Designing a nanobody against an actinomycete antitoxin

The target is an antitoxin from Actinomycetes, or possibly one domain of it. The binding site spans a largely nonpolar helical face, neighboring strands and loops that carry acidic residues.

Target sequence: MTTLPLAEARNNLSKIVDEVERTHDAVTITRNGRPSAVVISVDDYESMMETFALLDSPEEQASLARAKEEYERGDVVTGDEMAELMRERARRETET

The binder is a nanobody of 112 residues, starting from this sequence: EVQLVESGGGLVQAGGSLRLSCVASGIYLEFFLMAWYRQPPGNERDWVATIMFDMTKYADSVKGRFTVSRDNAKNTLYLQMNSLEPEDTATYYCWDHLGDIWGQGTLVTVSS

Residues are numbered sequentially along each chain, not by an antibody convention. All structures and effects here are computed, and none has been confirmed by experiment. Each candidate is built on, and compared with, the reference: the best design so far.

What do E30S and F32L do in CDR1? Binder E30 has no steady contact, while F32 rests on target A26 and V38. The candidate is predicted to bind worse, and no reliable pose emerges. Leucine may cover the strands less well than a ring, though either mutation could be responsible.

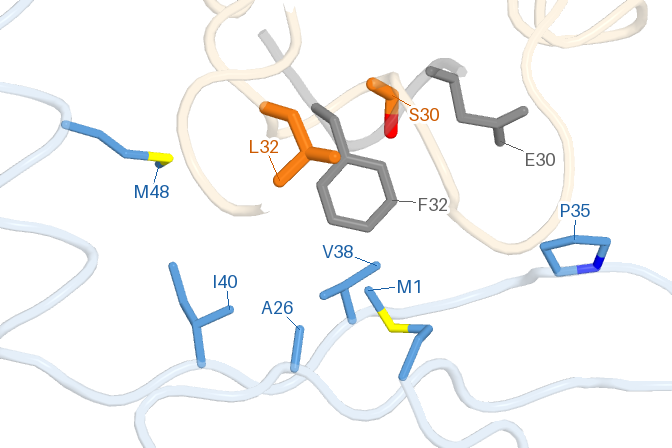
F32L and E30S near target A26, P35 and V38, with old side chains gray, new ones orange and target residues blue. The close-ups each come from a single predicted structure, whose polar contacts are dashed; some don't hold up in repeat predictions, and the text doesn't count them.

How does CDR1 respond to G26R and Y28R? Binder G26 grazes target M1, and Y28 lies against target T28 and P35. Predicted affinity falls. The pose is uncertain, but charged arginine plausibly makes a poor substitute for a ring resting on proline.

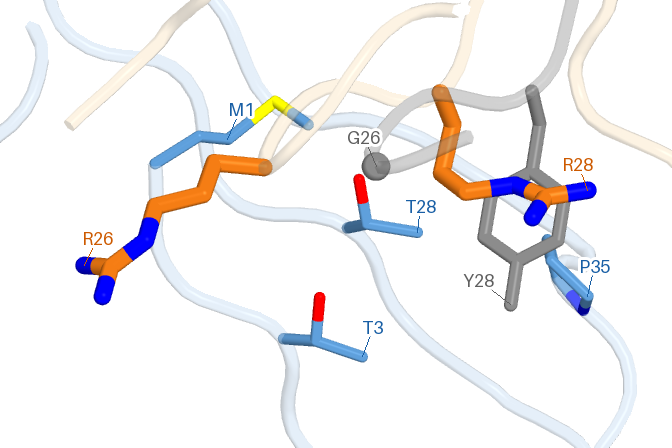
Y28R and G26R near target M1, T3, T28 and P35.

What about T50F and M55Y in CDR2? Binder T50 touches target F52 and L55, and M55 also meets target F52. This pair is predicted to bind far worse, with no dependable placement. Two added rings may crowd the helix.

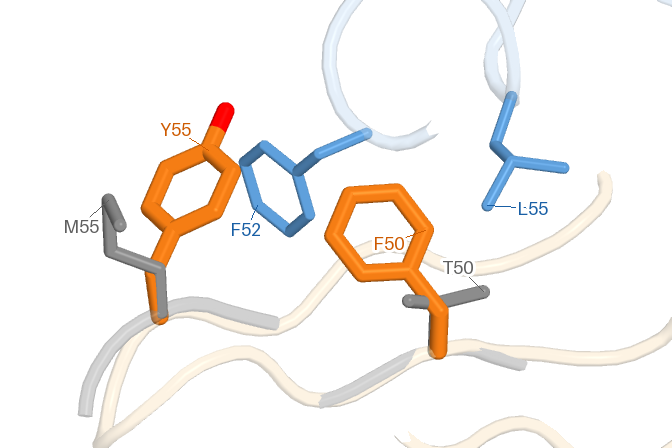
T50F and M55Y overlaid on the earlier pose, beside target F52 and L55.

What follows from F32Y with L33A? Binder F32 contacts target A26 and V38, while L33 sits against M48, T51 and F52. The result is a fall in predicted affinity and an unresolved pose. Alanine probably leaves a gap at the helix, although tyrosine's hydroxyl could also contribute.

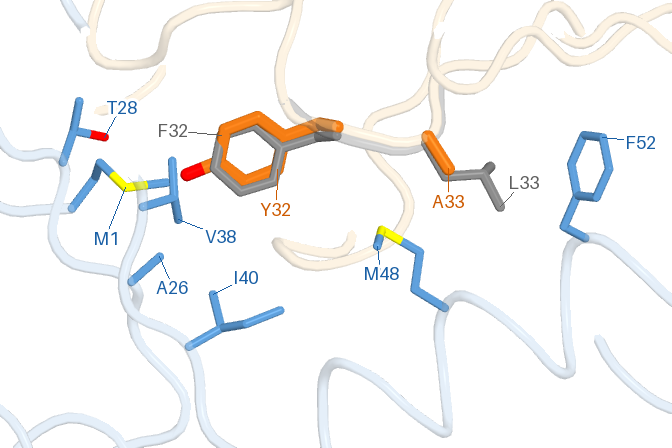
F32Y and L33A near target A26, V38, M48 and F52.

How does H97G affect CDR3? The binder's histidine hydrogen-bonds to target S47 and T51 and also touches M48. Predicted affinity is about unchanged, so the starting design remains the reference. Glycine makes no steady contact, and binder F31 leaves target P35, but binder L98 now reaches M48. That may compensate, or the hydrogen bonds may be worth little because these groups can bond to water instead.

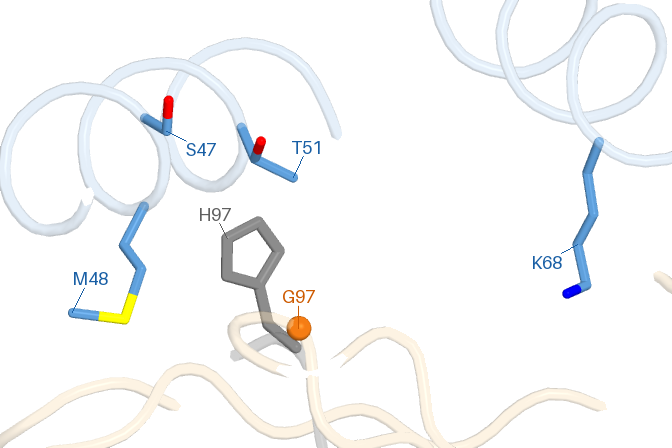
H97G near target S47, M48 and T51.

Where do M52Y and T56L lead? Binder M52 nestles against target M48, M49 and F52, and T56 only brushes target F52. The candidate is predicted to bind worse and cannot be placed with confidence. A hydroxyl may be unwelcome on this oily patch, but the effect of T56L cannot be separated.

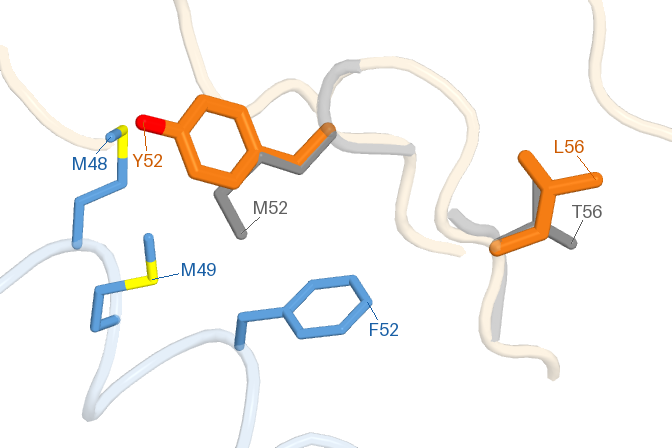
M52Y and T56L overlaid on the earlier pose, beside target M48, M49 and F52.

What happens with Y28F, M52F, H97N and L98W together? Binder Y28 touches target T28 and P35, M52 covers M48, M49 and F52, H97 bonds to S47 and T51, and L98 meets D44. Predicted affinity rises, and all four enter the reference. Both phenylalanines keep their predecessors' partners, while N97 only skims M48 and T51. W98 spreads across target D25, A26, I40, D44 and M48. That broader coverage is a plausible source of the gain, though this comparison cannot divide the credit.

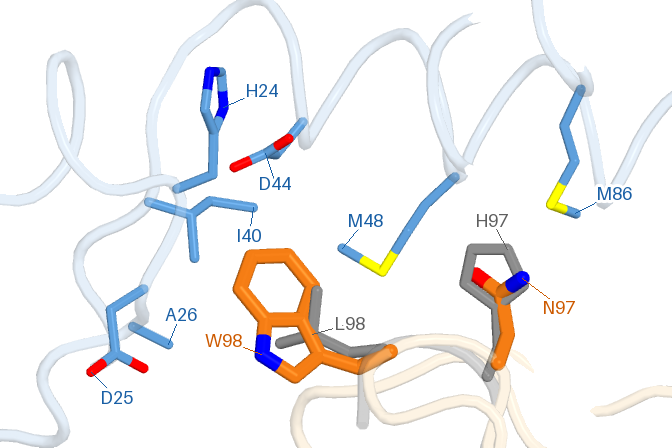
L98W and H97N near target D25, A26, I40, D44 and M48.

What does M55W do on its own? Binder M55 now lies against target M49 and F52. Predicted affinity drops sharply, and no trustworthy pose is found. Alongside the earlier candidate containing M55Y, this suggests that the spot suits a slim, flexible side chain more than a rigid ring.

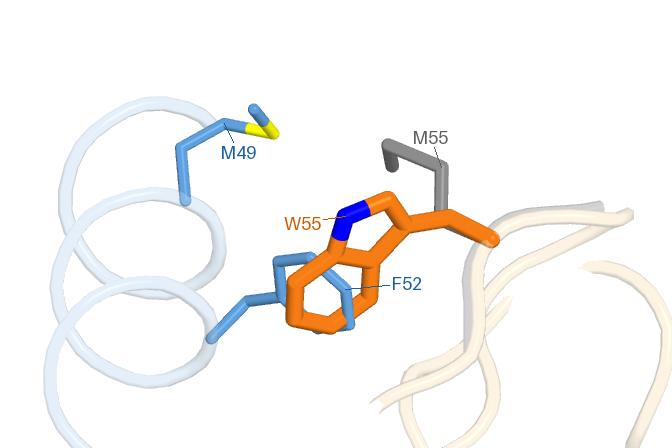
M55W overlaid on the earlier pose, beside target M49 and F52.

What if W98L restores the original leucine? Binder W98 spans target D25, A26, I40, D44 and M48. The reversal is predicted to bind worse. Leucine retains only D44, which isolates a contribution from tryptophan: its broad ring probably bridges strand and helix in a way that leucine cannot.

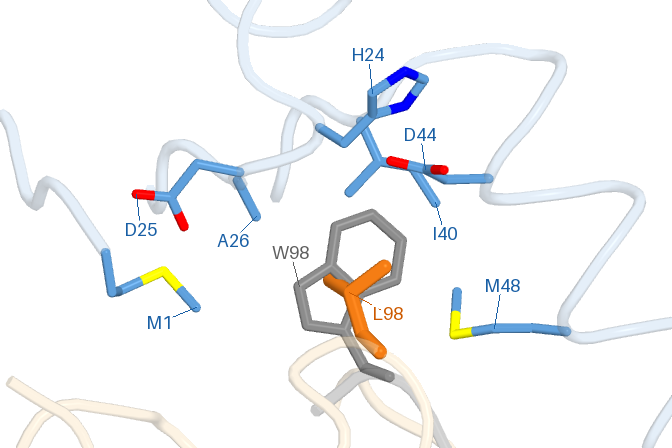
W98L near target D25, A26, I40, D44 and M48.

How do K57N and W95S fare? Binder K57 touches target F52 and hydrogen-bonds to the backbone of F52 and A53, while W95 leans on T51. Predicted affinity falls steeply, leaving no credible pose. The shorter side chains may lose both the reach to the backbone and the cover over T51, in unknown shares.

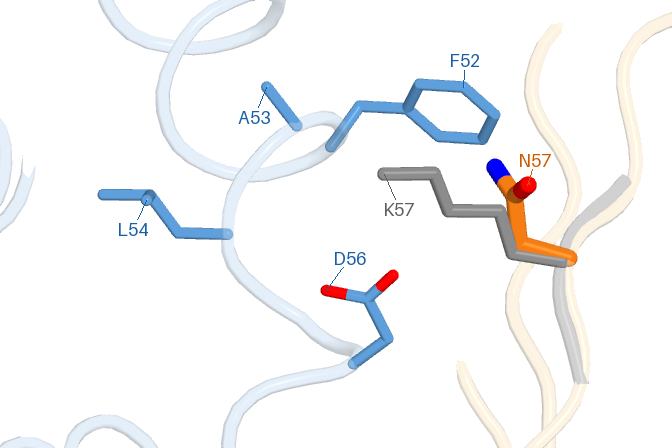
K57N overlaid on the earlier pose, beside target F52, A53 and D56.

What comes of F31V with N97H? Binder F31 lies along target P35, S36, A37 and V38, and N97 just grazes M48 and T51. Together they are predicted to bind worse. Histidine regains its hydrogen bond to T51, but valine holds only V38, and binder F32 loses A26. The lost strand coverage likely outweighs the restored bond.

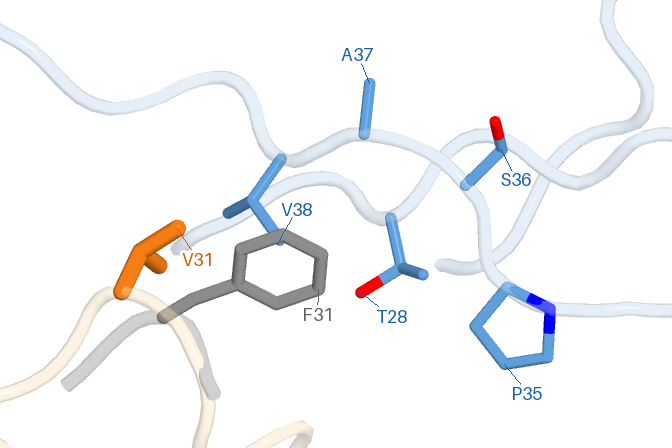
F31V near target P35, S36, A37 and V38.

What is the effect of G26N? Binder G26 makes only glancing contact with target M1. Predicted affinity holds about level, and the reference keeps glycine. Asparagine finds no steady partner, as might be expected at the rim of the interface.

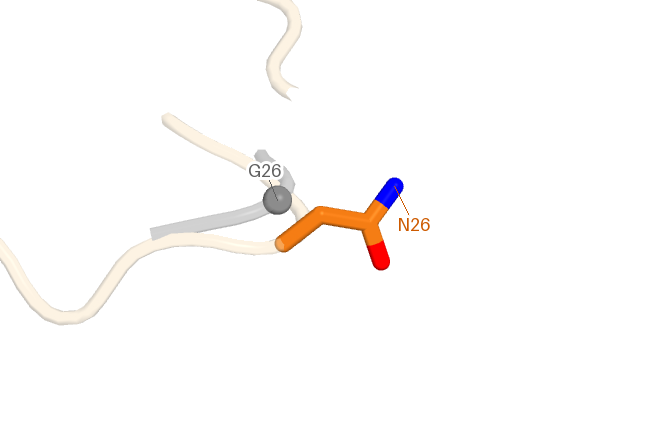
G26N, with no target residue close enough to draw.

And what of F31R alone? Binder F31 covers the target stretch from P35 to V38. Here predicted affinity falls. Arginine makes no steady contact, and neighboring F32 shifts from target M1 and A26 to V38 and I40. As the valine candidate hinted, this stretch seems to favor a broad nonpolar ring.

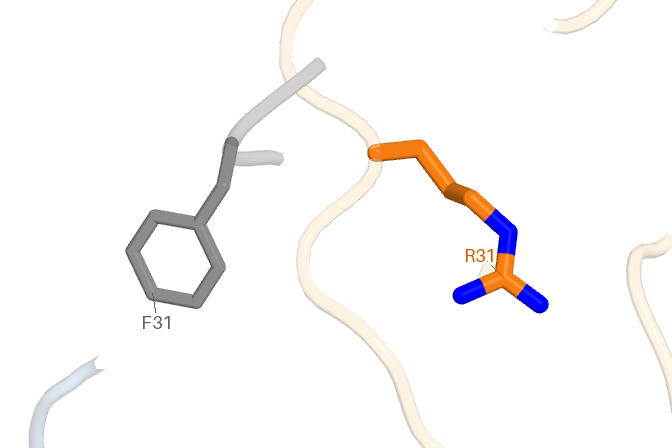
F31R, with the old binder overlaid on the new pose and no target residue close enough to draw.

What does G99R bring to CDR3? Binder G99 has no steady contact with the target. The candidate is predicted to bind better and becomes the reference. Arginine forms a salt bridge with target D25 and a hydrogen bond to the backbone of H24, while binder N97 settles against T51. Its length and positive charge appear well matched to this acidic loop.

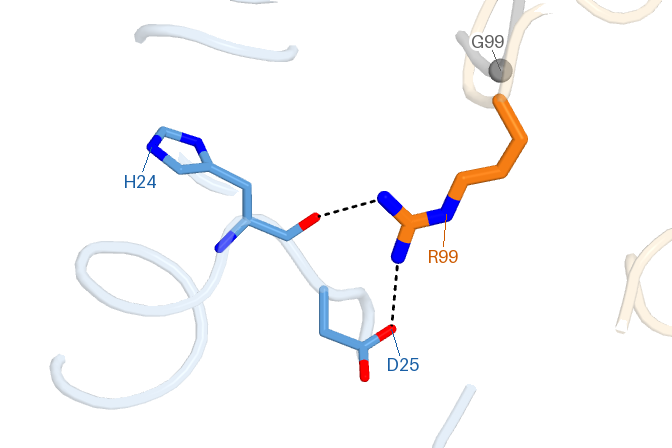
G99R beside target H24 and D25.

How do N97W and R99L compare with that reference? Binder N97 touches target T51, and R99 engages H24 and D25. Predicted affinity declines. Tryptophan contacts S47, M48 and T51, hydrogen-bonding to the last, but leucine finds no steady partner. Binder K57 also loses a salt bridge to target D56. The missing charge pairs probably cost more than the new packing repays.

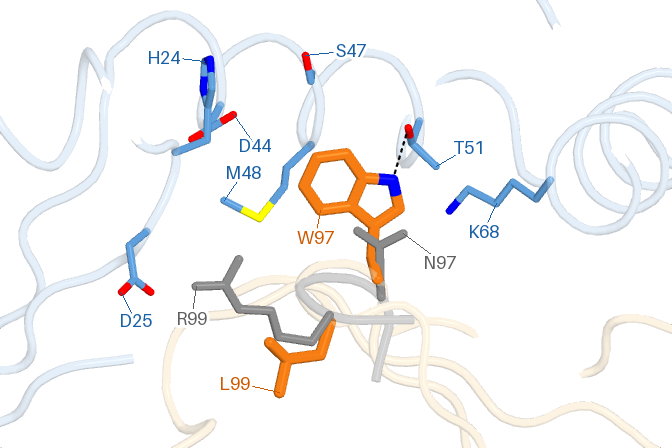
N97W and R99L near target H24, D25, S47, M48 and T51.

What results from L29I and E30Q in CDR1? Neither binder residue has a steady target contact. The pair is predicted to bind better, and both join the reference. I29 still has no steady partner and Q30 merely brushes target P35, while over in CDR3, binder D100 gains a salt bridge with target K68. Local contacts do not explain the gain; a change in loop shape or the removal of a negative charge might.

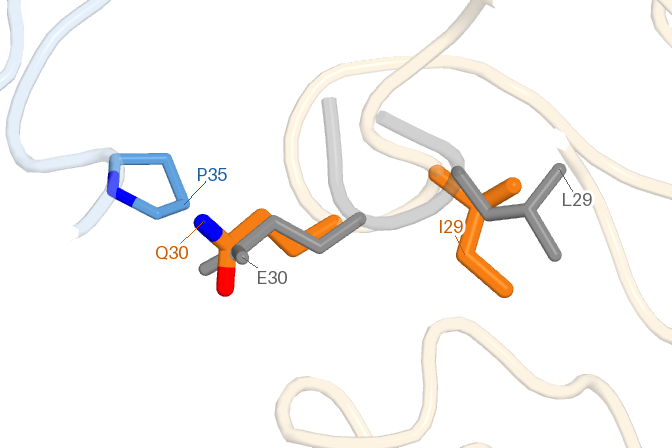
E30Q and L29I near target P35.

That candidate is the best overall, carrying Y28F, L29I, E30Q, M52F, H97N, L98W and G99R. It is predicted to bind far better than the starting design, with moderate confidence in the modelled interface.

Final sequence: EVQLVESGGGLVQAGGSLRLSCVASGIFIQFFLMAWYRQPPGNERDWVATIFFDMTKYADSVKGRFTVSRDNAKNTLYLQMNSLEPEDTATYYCWDNWRDIWGQGTLVTVSS

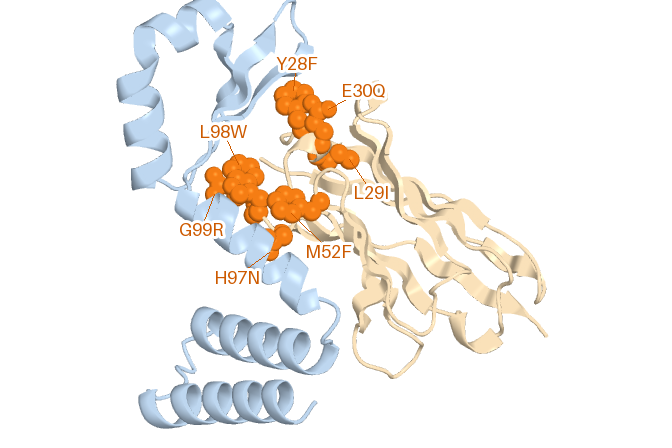
The final complex, with the target pale blue, the binder pale orange and side chains that differ from the start as orange spheres.

The predictions favor nonpolar coverage of the target's strands and helix, bordered by matched charges. The clearest preferences in the binder are phenylalanine at 31 along target P35 to V38, tryptophan at 98 by D25 and A26, arginine at 99 for H24 and D25, and methionine rather than a bulky ring at 55.

Evidence from combined mutations is less direct. It supports keeping binder F28 and F32 on the strands, L33, T50, F52 and W95 against the helical face from target M48 to L55, and K57 within reach of the target backbone and D56. Binder I29 and Q30 are favored as a pair, while positions 26 and 97 tolerate some change.

The predictions argue against arginine on the nonpolar strand patch, crowding around target F52, and shrinking the rings at binder positions 31 and 98. An added hydrogen bond to target T51 does not appear to repay contacts lost elsewhere.